The target is an ArsR family transcriptional regulator from Streptosporangiales, or possibly one domain of it: MRGVAVGDVRAVSAHLFGNRYRLELLAAFAEAPEGRVNVGALAAAQGVEAAVYYPALRDLLALQMVDRVAELTRDRRRWYQRAGGDRIWEPMRELVAGLRGHFDEILGSAVNPDSGHEKVGA

The starting design is a 78-residue minibinder: SSSSSASRLTRKVVPFIFSISQEEEERGRGISEEEYERKKRKFLAENRSVAKSDEEVEKAERILKLWFLFIKISRANQ

Structure prediction before any mutation:
């Protein structure tokens, strides 16, 4: 994972989505087996404060792509779940998979030296 | 394999959305919904032969619609 700065998910997220944390948040929801994400646990796993996700999460709530889950439990940690069904989330999983493949190509090129001459991008 | 690969058309979607974002940076402003729809239709038409089915095309278009919704709502929240 040496070309980490080039393949930085947050740099790509800022470029493509206008928010440094949107891509990893989308990936977490798209890939969650039961569609549920604890934003505090995600933050801990990603080495950030949970507050960095709240602007991106607000957008998902406004688009009705996610809903709050744990109103029954007033824990400090908040659970959210996918909403809108597979018409939204199957395409989103596909996009995340495509972006992961793109990162793998970029990271492979950056690590393996020829500085991006014509072998890159083929 | 299914866990790490996107369909062939979806793999083309990725460089397309990068090109749109690059264009927006170079212009210093966001692309209009009308202009985006024209570019999206051109992209899907030019790459139709890559798709293995109509379902793959529909999925790619859903991806492109969802992506544009994200950048629209991100701009509105500035």
């Amino acid at each position: 994972m040496r070309g980490v700065a080039v393949g930085d998910v947050r740099a790509v997220s800022a470029h493509l989505f206008g928010n440094r944390y949107r891509l990893e948040l989308l990936a977490a929801f798209a890939e969650a087996p039961e569609g549920r994400v604890n934003v505090g646990a995600l933050a801990a796993a990603q080495g950030v404060e949970a507050a960095v996700y709240y602007p991106a999460l607000r957008d998902l709530l406004a688009l009705q792509m996610v809903d709050r889950v744990a109103e029954l439990t007033r824990d400090r940690r908040r659970w959210y779940q996918r909403a809108g069904g597979d018409r939204i989330w199957e395409p989103m999983r596909e996009l995340v998979a495509g972006l992961r493949g793109h990162f793998d190509e970029i990271l492979g090129s950056a690590v393996n030296p020829d500085s991006g001459h014509e072998k890159v991008g083929a | 394999s299914s866990s790490s690969s996107a369909s062939r058309l979806t793999r083309k979607v990725v460089p397309f959305i990068f090109s749109i974002s690059q264009e927006e940076e170079e212009r210093g402003r966001g692309i209009s919904e009308e202009e985006y729809e024209r570019k999206k239709r051109k992209f899907l038409a030019e790459n139709r032969s890559v798709a293995k089915s109509d379902e793959e095309v529909e999925k790619a278009e859903r991806i492109l619609k969802l992506w544009f919704l994200f950048i629209k709502i991100s701009r509105a929240n500035q």

The site is mostly helical. The binder's first helix lies against target Val12, His15, Leu16, Gly98, Leu99 and His102. Its third helix runs from target Glu90, Pro91 and Glu94, past a largely nonpolar patch around Phe17, Leu63 and Met92, to Asp59. All structures and binding effects described here are computed predictions, not measurements. Each round mutates the binder and compares the result with the baseline, the best design so far.

Round 1 makes I71K in the third helix, where isoleucine only grazes target Leu16 and Phe17. The mutation is predicted to be beneficial and enters the baseline. Lysine makes equally faint contact, with target His15 and Leu16, so the contacts do not explain the gain.

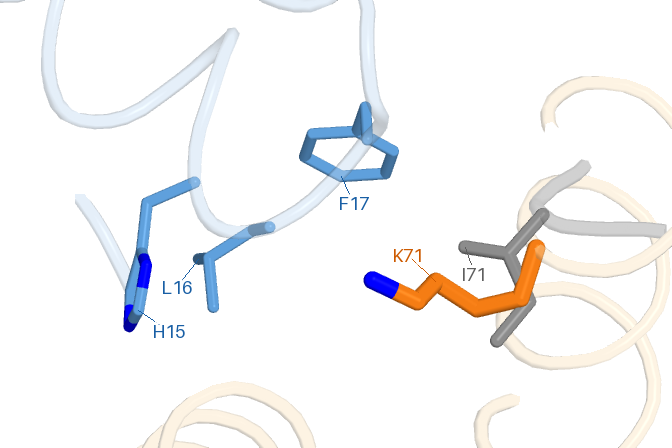
I71K beside target His15, Leu16 and Phe17, with the old side chain in gray, the new one in orange and target residues in blue. Here and below, any dashes link polar atoms that lie close in one sampled model; the text counts only contacts that most of the models share.

Round 2 combines S5N/R62M. Binder Ser5, in a loop, brushes target Ala97, while Arg62 of the third helix rests on target Pro91, close to the like charge of target Arg87. The pair ranks higher and is carried forward. Asparagine lightly touches target Glu94 and Ala97, and methionine keeps the proline contact without a positive charge. Relief of repulsion is a plausible cause, though neither mutation is tested alone.

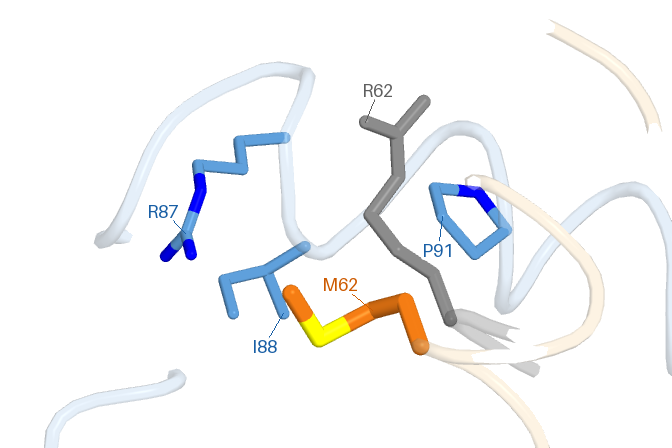
R62M with target Arg87, Ile88 and Pro91.

In round 3, S21A/L66I alters both interface helices. Binder Ser21 packs against target His15 and hydrogen-bonds to its backbone, and Leu66 contacts target Met92. The predicted effect is neutral, leaving the baseline unchanged. Alanine keeps the packing without the bond, isoleucine reaches target Met65 as well as Met92, and binder Phe18 adds target Leu99 and Phe103. The extra packing may offset the lost bond, or both may matter little.

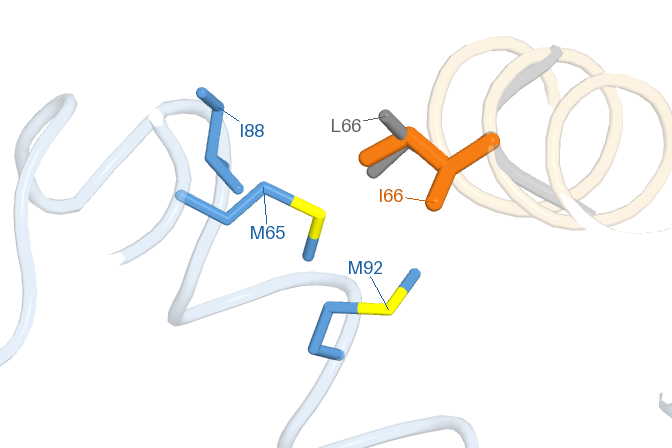
L66I among target Met65, Ile88 and Met92.

Round 4 tests I17K/L66I. Binder Ile17, in the first helix, lies against target Leu16, and Leu66 against target Met92. This variant ranks far lower and is discarded. No reliable bound arrangement emerges, so its contacts cannot be read. Since L66I was tolerated in round 3, suspicion falls on the lysine, which would bring a charge against a hydrophobic side chain.

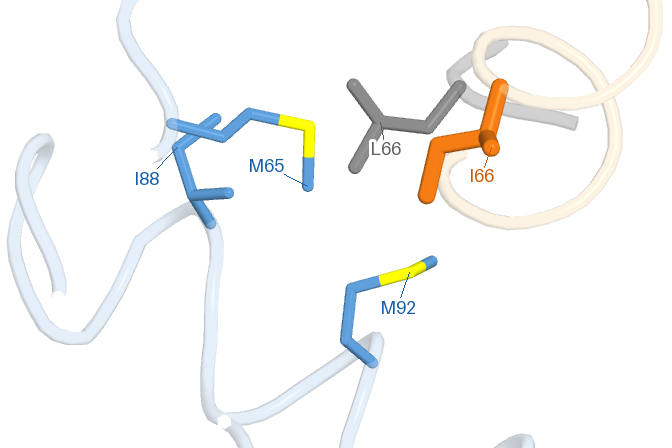
L66I, laid onto the earlier design's pose, with target Met65, Ile88 and Met92.

Round 5 introduces N5K/S21A, replacing an asparagine that skims target Glu94 and Ala97 and the serine bonded to the backbone of target His15. The ranking is essentially unchanged, and the baseline stands. Lysine grazes only target Ala97 and alanine still meets His15, while binder Phe18 and Leu66 pick up target Leu99 and Met65, respectively. Again the serine's hydrogen bond appears dispensable.

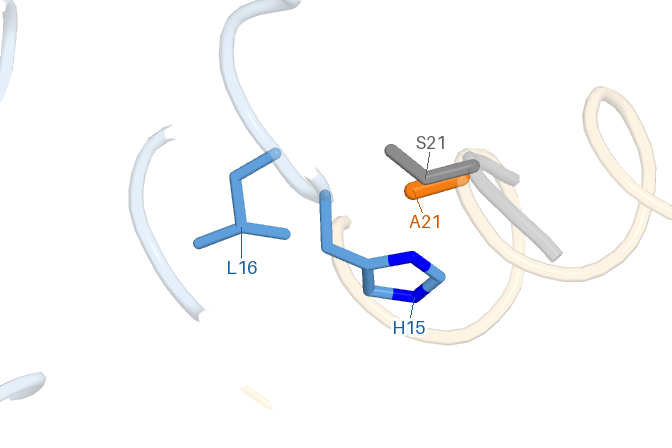
S21A next to target His15 and Leu16.

Round 6 changes the third helix with L66R/L69F, where the leucines contact target Met92 and Leu63, respectively. The pair is predicted to be strongly deleterious and is dropped. Arginine scarcely reaches target Ile88 and Met92. Phenylalanine stays on target Leu63, but binder Ile73 loses it, and binder Ser74 gains a bond to the backbone of target Phe17. A charge in nonpolar surroundings is a likely cost, although the bulky ring may contribute.

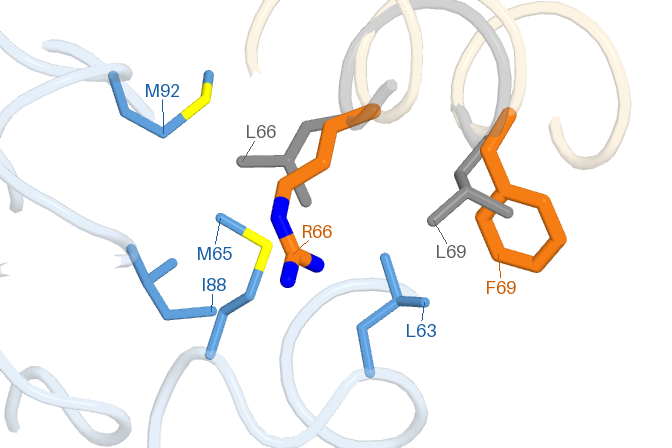
L66R/L69F with target Leu63, Met65, Ile88 and Met92.

Round 7 makes E25H in the first helix, removing a glutamate that hydrogen-bonds to target His15. The mutation is predicted to be neutral and is not kept. The new histidine has no persistent target contact, while binder Ser21 gains packing on target Leu16. The glutamate's bond probably adds little, as is common where water competes for polar groups.

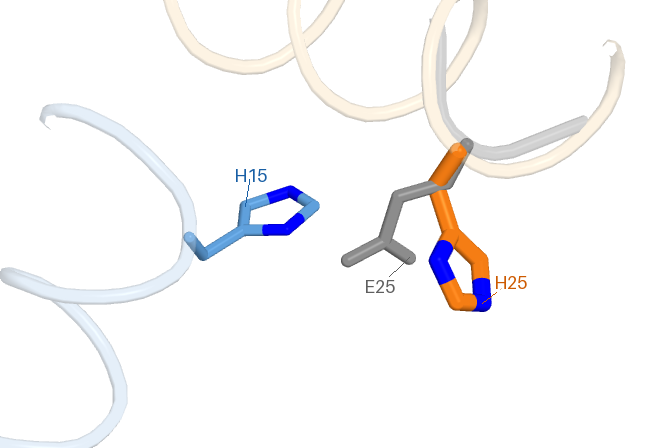
E25H near target His15.

Round 8 pairs I17V/E25Y, changing the isoleucine on target Leu16 and that same glutamate beside target His15. The design ranks lower and is set aside. Valine now hardly reaches Leu16 and tyrosine only brushes His15, though binder Phe18 gains target Phe103. Because losing the glutamate was harmless in round 7, the shorter side chain at binder position 17 is the likelier cause.

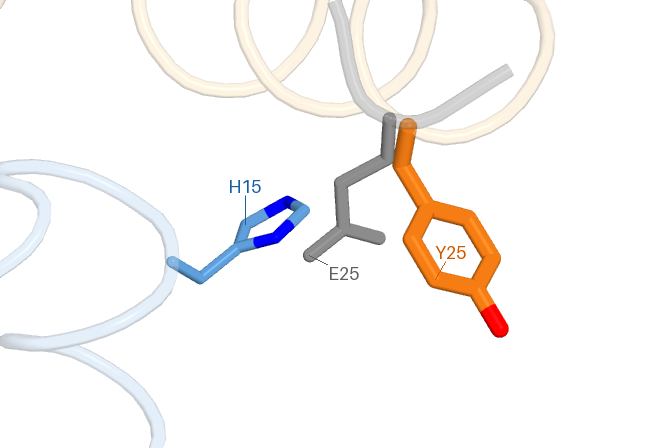
E25Y alongside target His15.

In round 9, Q22K replaces a first-helix glutamine in faint contact with target His15. The variant ranks level with the baseline, which stays. Lysine touches the histidine just as lightly, suggesting a peripheral position that can accept a charge.

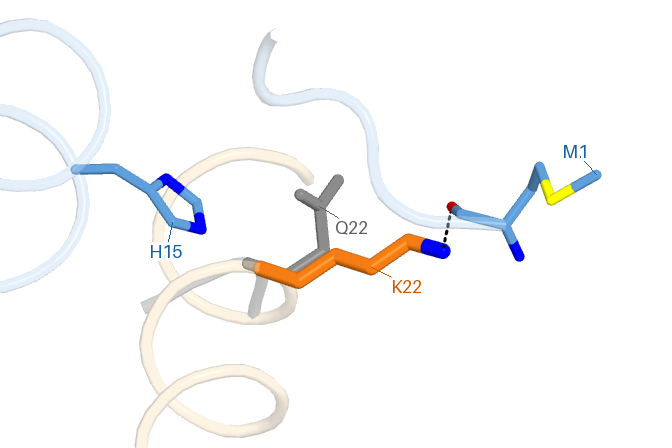
Q22K with target Met1 and His15.

Round 10 makes V14T in the first helix, where valine nestles against target Gly98, Leu99 and His102. The mutation is predicted to be deleterious and is rejected. Threonine retains Leu99 and His102 but loses Gly98, while binder Leu66 gains target Met65. Threonine is nearly valine's shape, with a hydroxyl replacing a methyl, so the loss suggests that this spot favors a fully nonpolar side chain.

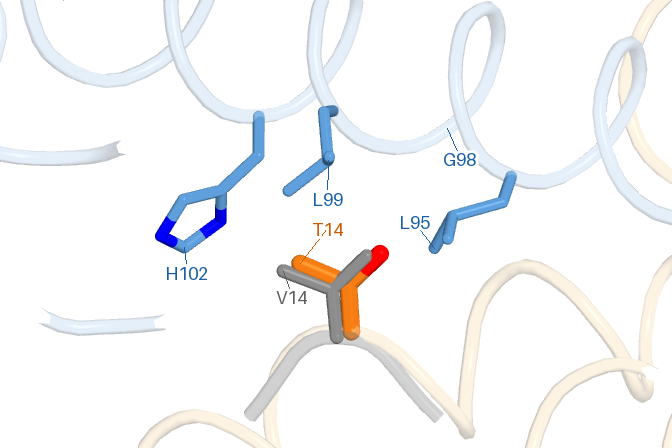
V14T against target Leu95, Gly98, Leu99 and His102.

Round 11 tests F18Y/K59D. Binder Phe18 packs against target Val12, His15 and Leu16. Binder Lys59, in the third helix, lies on target Glu90, Pro91 and Glu94 and forms salt bridges with the glutamates. The pair is predicted to be neutral, so the baseline holds. Tyrosine keeps His15 and Leu16 but trades Val12 for target Met1 and Phe103. Aspartate touches only Pro91, and binder Ser7 loses its bond to Glu94. The salt bridges seem expendable, unless the tyrosine compensates.

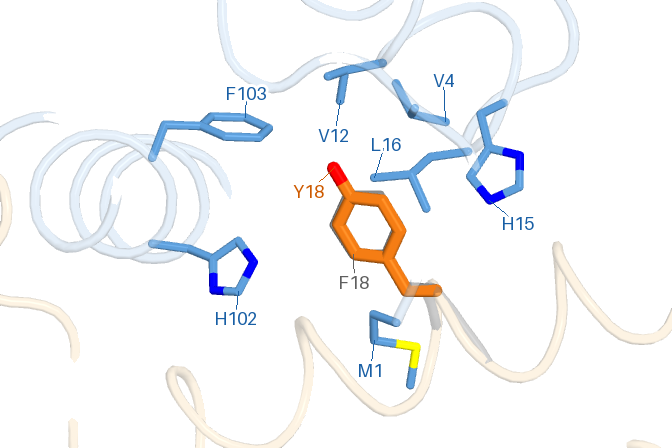
F18Y surrounded by target residues including Met1, Val12, His15, Leu16 and Phe103.

Round 12 brings Q22T/K71L/S74Q. Binder Gln22 grazes target His15, Lys71 grazes target His15 and Leu16, and Ser74 sits on target Gly18, bonded to its backbone. The ranking hardly moves, and none is adopted. Threonine hydrogen-bonds to His15, leucine brushes Leu16, and glutamine keeps the Gly18 contacts while adding a bond to target Arg22. These new bonds may merely replace bonds to water.

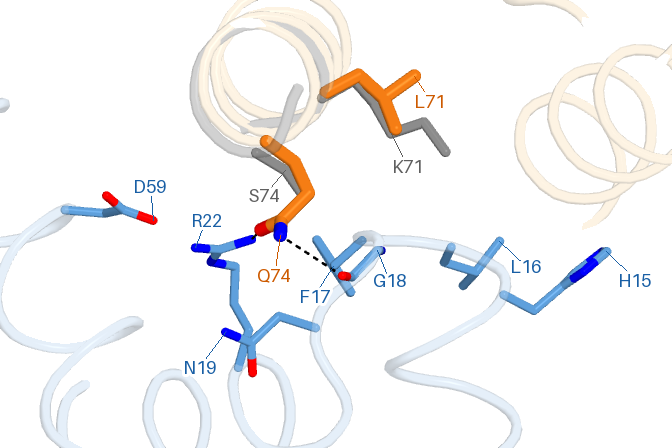
S74Q and K71L with nearby target residues including Leu16, Phe17, Gly18 and Arg22.

Round 13 makes E55D, shortening a third-helix glutamate that sits near the like charge of target Glu90. The predicted effect is neutral, and the glutamate stays. Aspartate makes no lasting target contact, so any repulsion it relieves is probably weak.

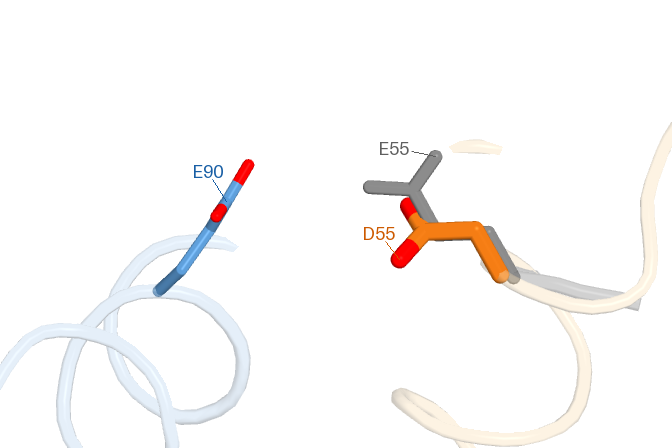
E55D near target Glu90.

In round 14, L69K replaces the leucine resting on target Leu63. The variant ranks alongside the baseline and is not retained. Lysine still packs on Leu63, and binder Leu66 gains target Met65. Lysine's hydrocarbon stem can presumably cover the leucine while its charge stays in water. This tolerance points further toward Arg66 in round 6, without clearing Phe69.

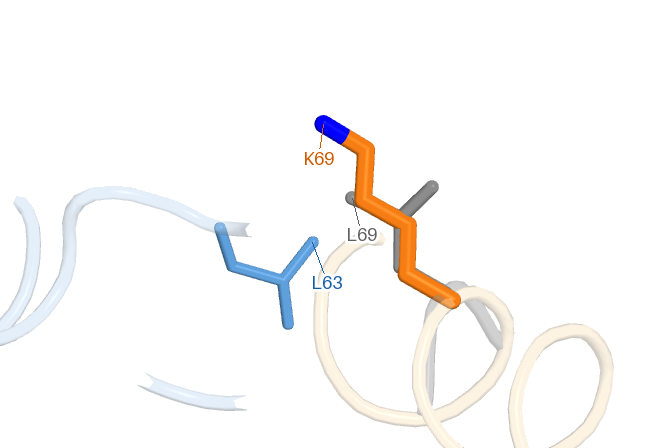
L69K beside target Leu63.

Round 15 applies K59I/L69Q/F70L along the third helix. Binder Lys59 forms its salt bridges with target Glu90 and Glu94, Leu69 lies on target Leu63, and Phe70 reaches among target Phe17, Arg22, Leu26, Leu60, Leu63 and Met65. The combination is predicted to be beneficial and becomes the baseline. Isoleucine packs against target Glu90, Pro91 and Glu94 without salt bridges, and glutamine only grazes Leu63. Leucine gives up Leu26 and Leu60 but keeps the other partners, and binder Ser74 gains a bond to the backbone of target Phe17. A smaller residue at position 70 may let the helix seat better, but no mutation can be credited individually.

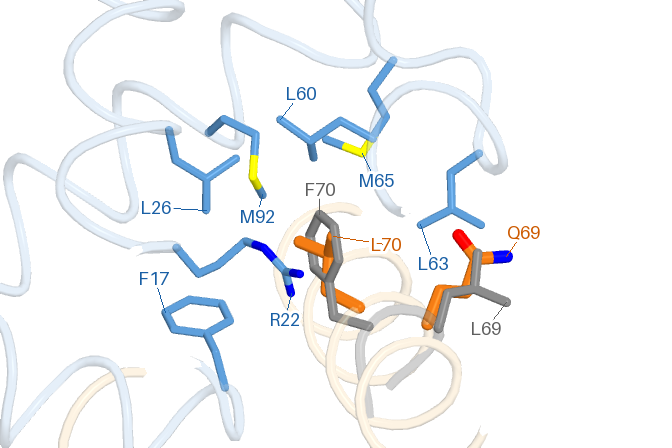
F70L and L69Q with target Phe17, Arg22, Leu26, Leu60, Leu63, Met65 and Met92.

Round 16 tests A6S/K71F/I73F. Binder Ala6 rests on target Ala97, Lys71 in this baseline hydrogen-bonds to the backbone of target Leu16, and Ile73 contacts target Asp59 and Leu63. The design ranks far lower and is abandoned. Serine has no stable contact, Phe71 packs on Leu16 without the bond, and Phe73 adds target Ala62. Although binder Ser21 gains a bond to target His15, binder Ser7 and Thr10 lose theirs to target Glu94, and binder Leu70 leaves target Arg22. Such scattered losses suggest a shifted binder, perhaps wedged by the rings, but the culprit is not isolated.

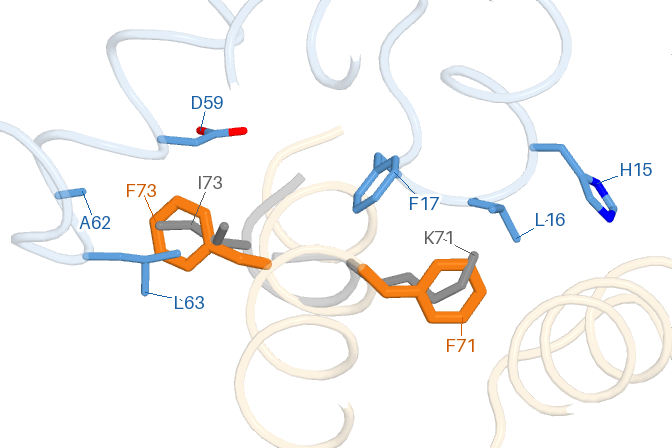
I73F and K71F with target His15, Leu16, Phe17, Asp59, Ala62 and Leu63.

Round 17 makes W67P within the third helix, where tryptophan packs on target Phe17 and hydrogen-bonds to the backbone of target Leu16. The mutation is predicted to be strongly deleterious and is not kept. Proline still touches Phe17 but loses the bond, binder Leu66 exchanges target Ile88 for Met65, and binder Lys71 comes onto Phe17. Proline is much smaller and lacks the amide hydrogen that a helix needs, so lost bulk and helix distortion are both plausible causes.

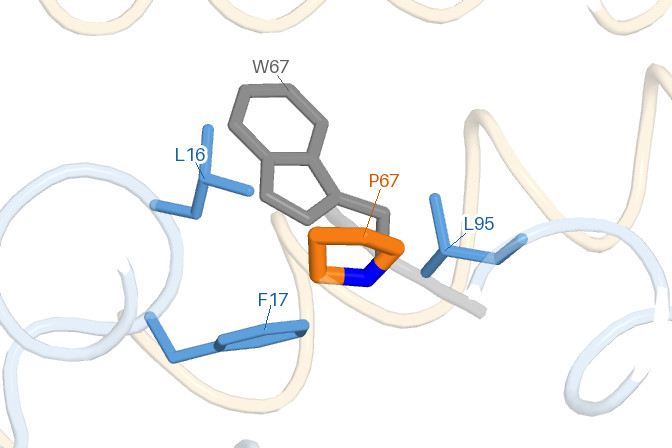
W67P with target Leu16, Phe17 and Leu95.

Round 18 combines S21A/K71I, removing side chains that bond to the backbone at target His15 and Leu16, respectively. The predicted result is neutral, and the baseline remains. Alanine packs on both those residues, and isoleucine on target Phe17. The advantage of lysine in round 1 thus appears to depend on the surrounding sequence.

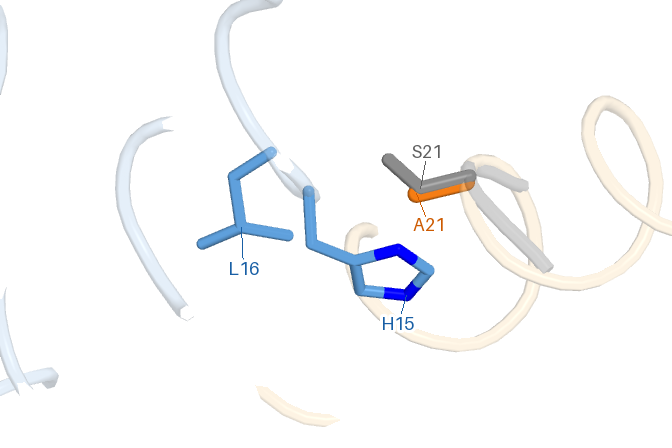
S21A against target His15 and Leu16.

Round 19 makes S7A/E25D/W67F. The backbone of binder Ser7 bonds to target Glu94, Glu25 now only skims target His15, and Trp67 contacts target Phe17 and the backbone of Leu16. The variant ranks about even with the baseline and is not adopted. Alanine preserves the backbone bond, aspartate bonds to His15, and phenylalanine packs on Leu16 and Phe17, while binder Leu70 loses target Met65. Set beside W67P, this suggests that a helix-compatible aromatic matters more than tryptophan's hydrogen bond.

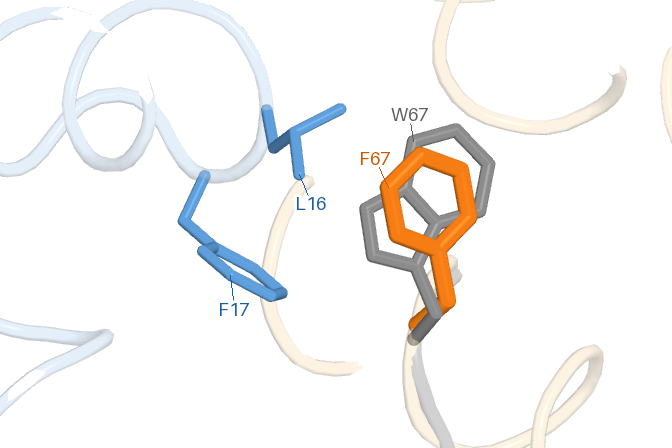
W67F beside target Leu16 and Phe17.

The best design comes from round 15 and carries S5N/K59I/R62M/L69Q/F70L/I71K. It ranks far higher than the start, and its interface is predicted with confidence: SSSSNASRLTRKVVPFIFSISQEEEERGRGISEEEYERKKRKFLAENRSVAKSDEEVEIAEMILKLWFQLKKISRANQ

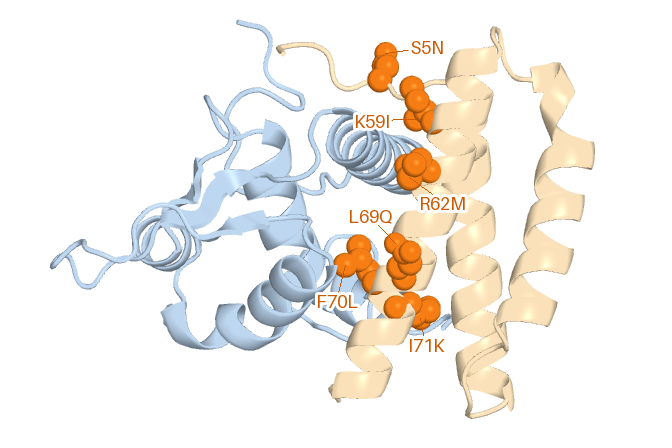
The final complex, with the target in pale blue, the binder in pale orange and side chains that differ from the start as orange spheres.

For this target, the predictions favor a hydrophobic core supplied by two helices. In the binder's first helix, they favor nonpolar valine at position 14 against target Gly98, Leu99 and His102, isoleucine at 17 against target Leu16, and an aromatic at 18. In the third, they favor leucine or isoleucine at 66 near target Met92, and an aromatic at 67 against target Phe17. The best design also has leucine at 70 and uncharged side chains at 59 and 62 over target Pro91, each introduced alongside other mutations.

Hydrogen bonds from binder Ser7 and Thr10 to target Glu94, Ser74 to the backbone of target Phe17 and Gly18, and Asn77 to target Asp59 flank this core. Binder positions 21, 22, 25, 55 and 69 accept some variation, and the value of lysine at 71 seems to depend on context. The predictions argue against a hydroxyl at 14 and proline at 67. Less directly, they disfavor a charged or shorter side chain at 17, a charge at 66, a positive charge facing target Arg87, and bulky rings at 71 and 73 together.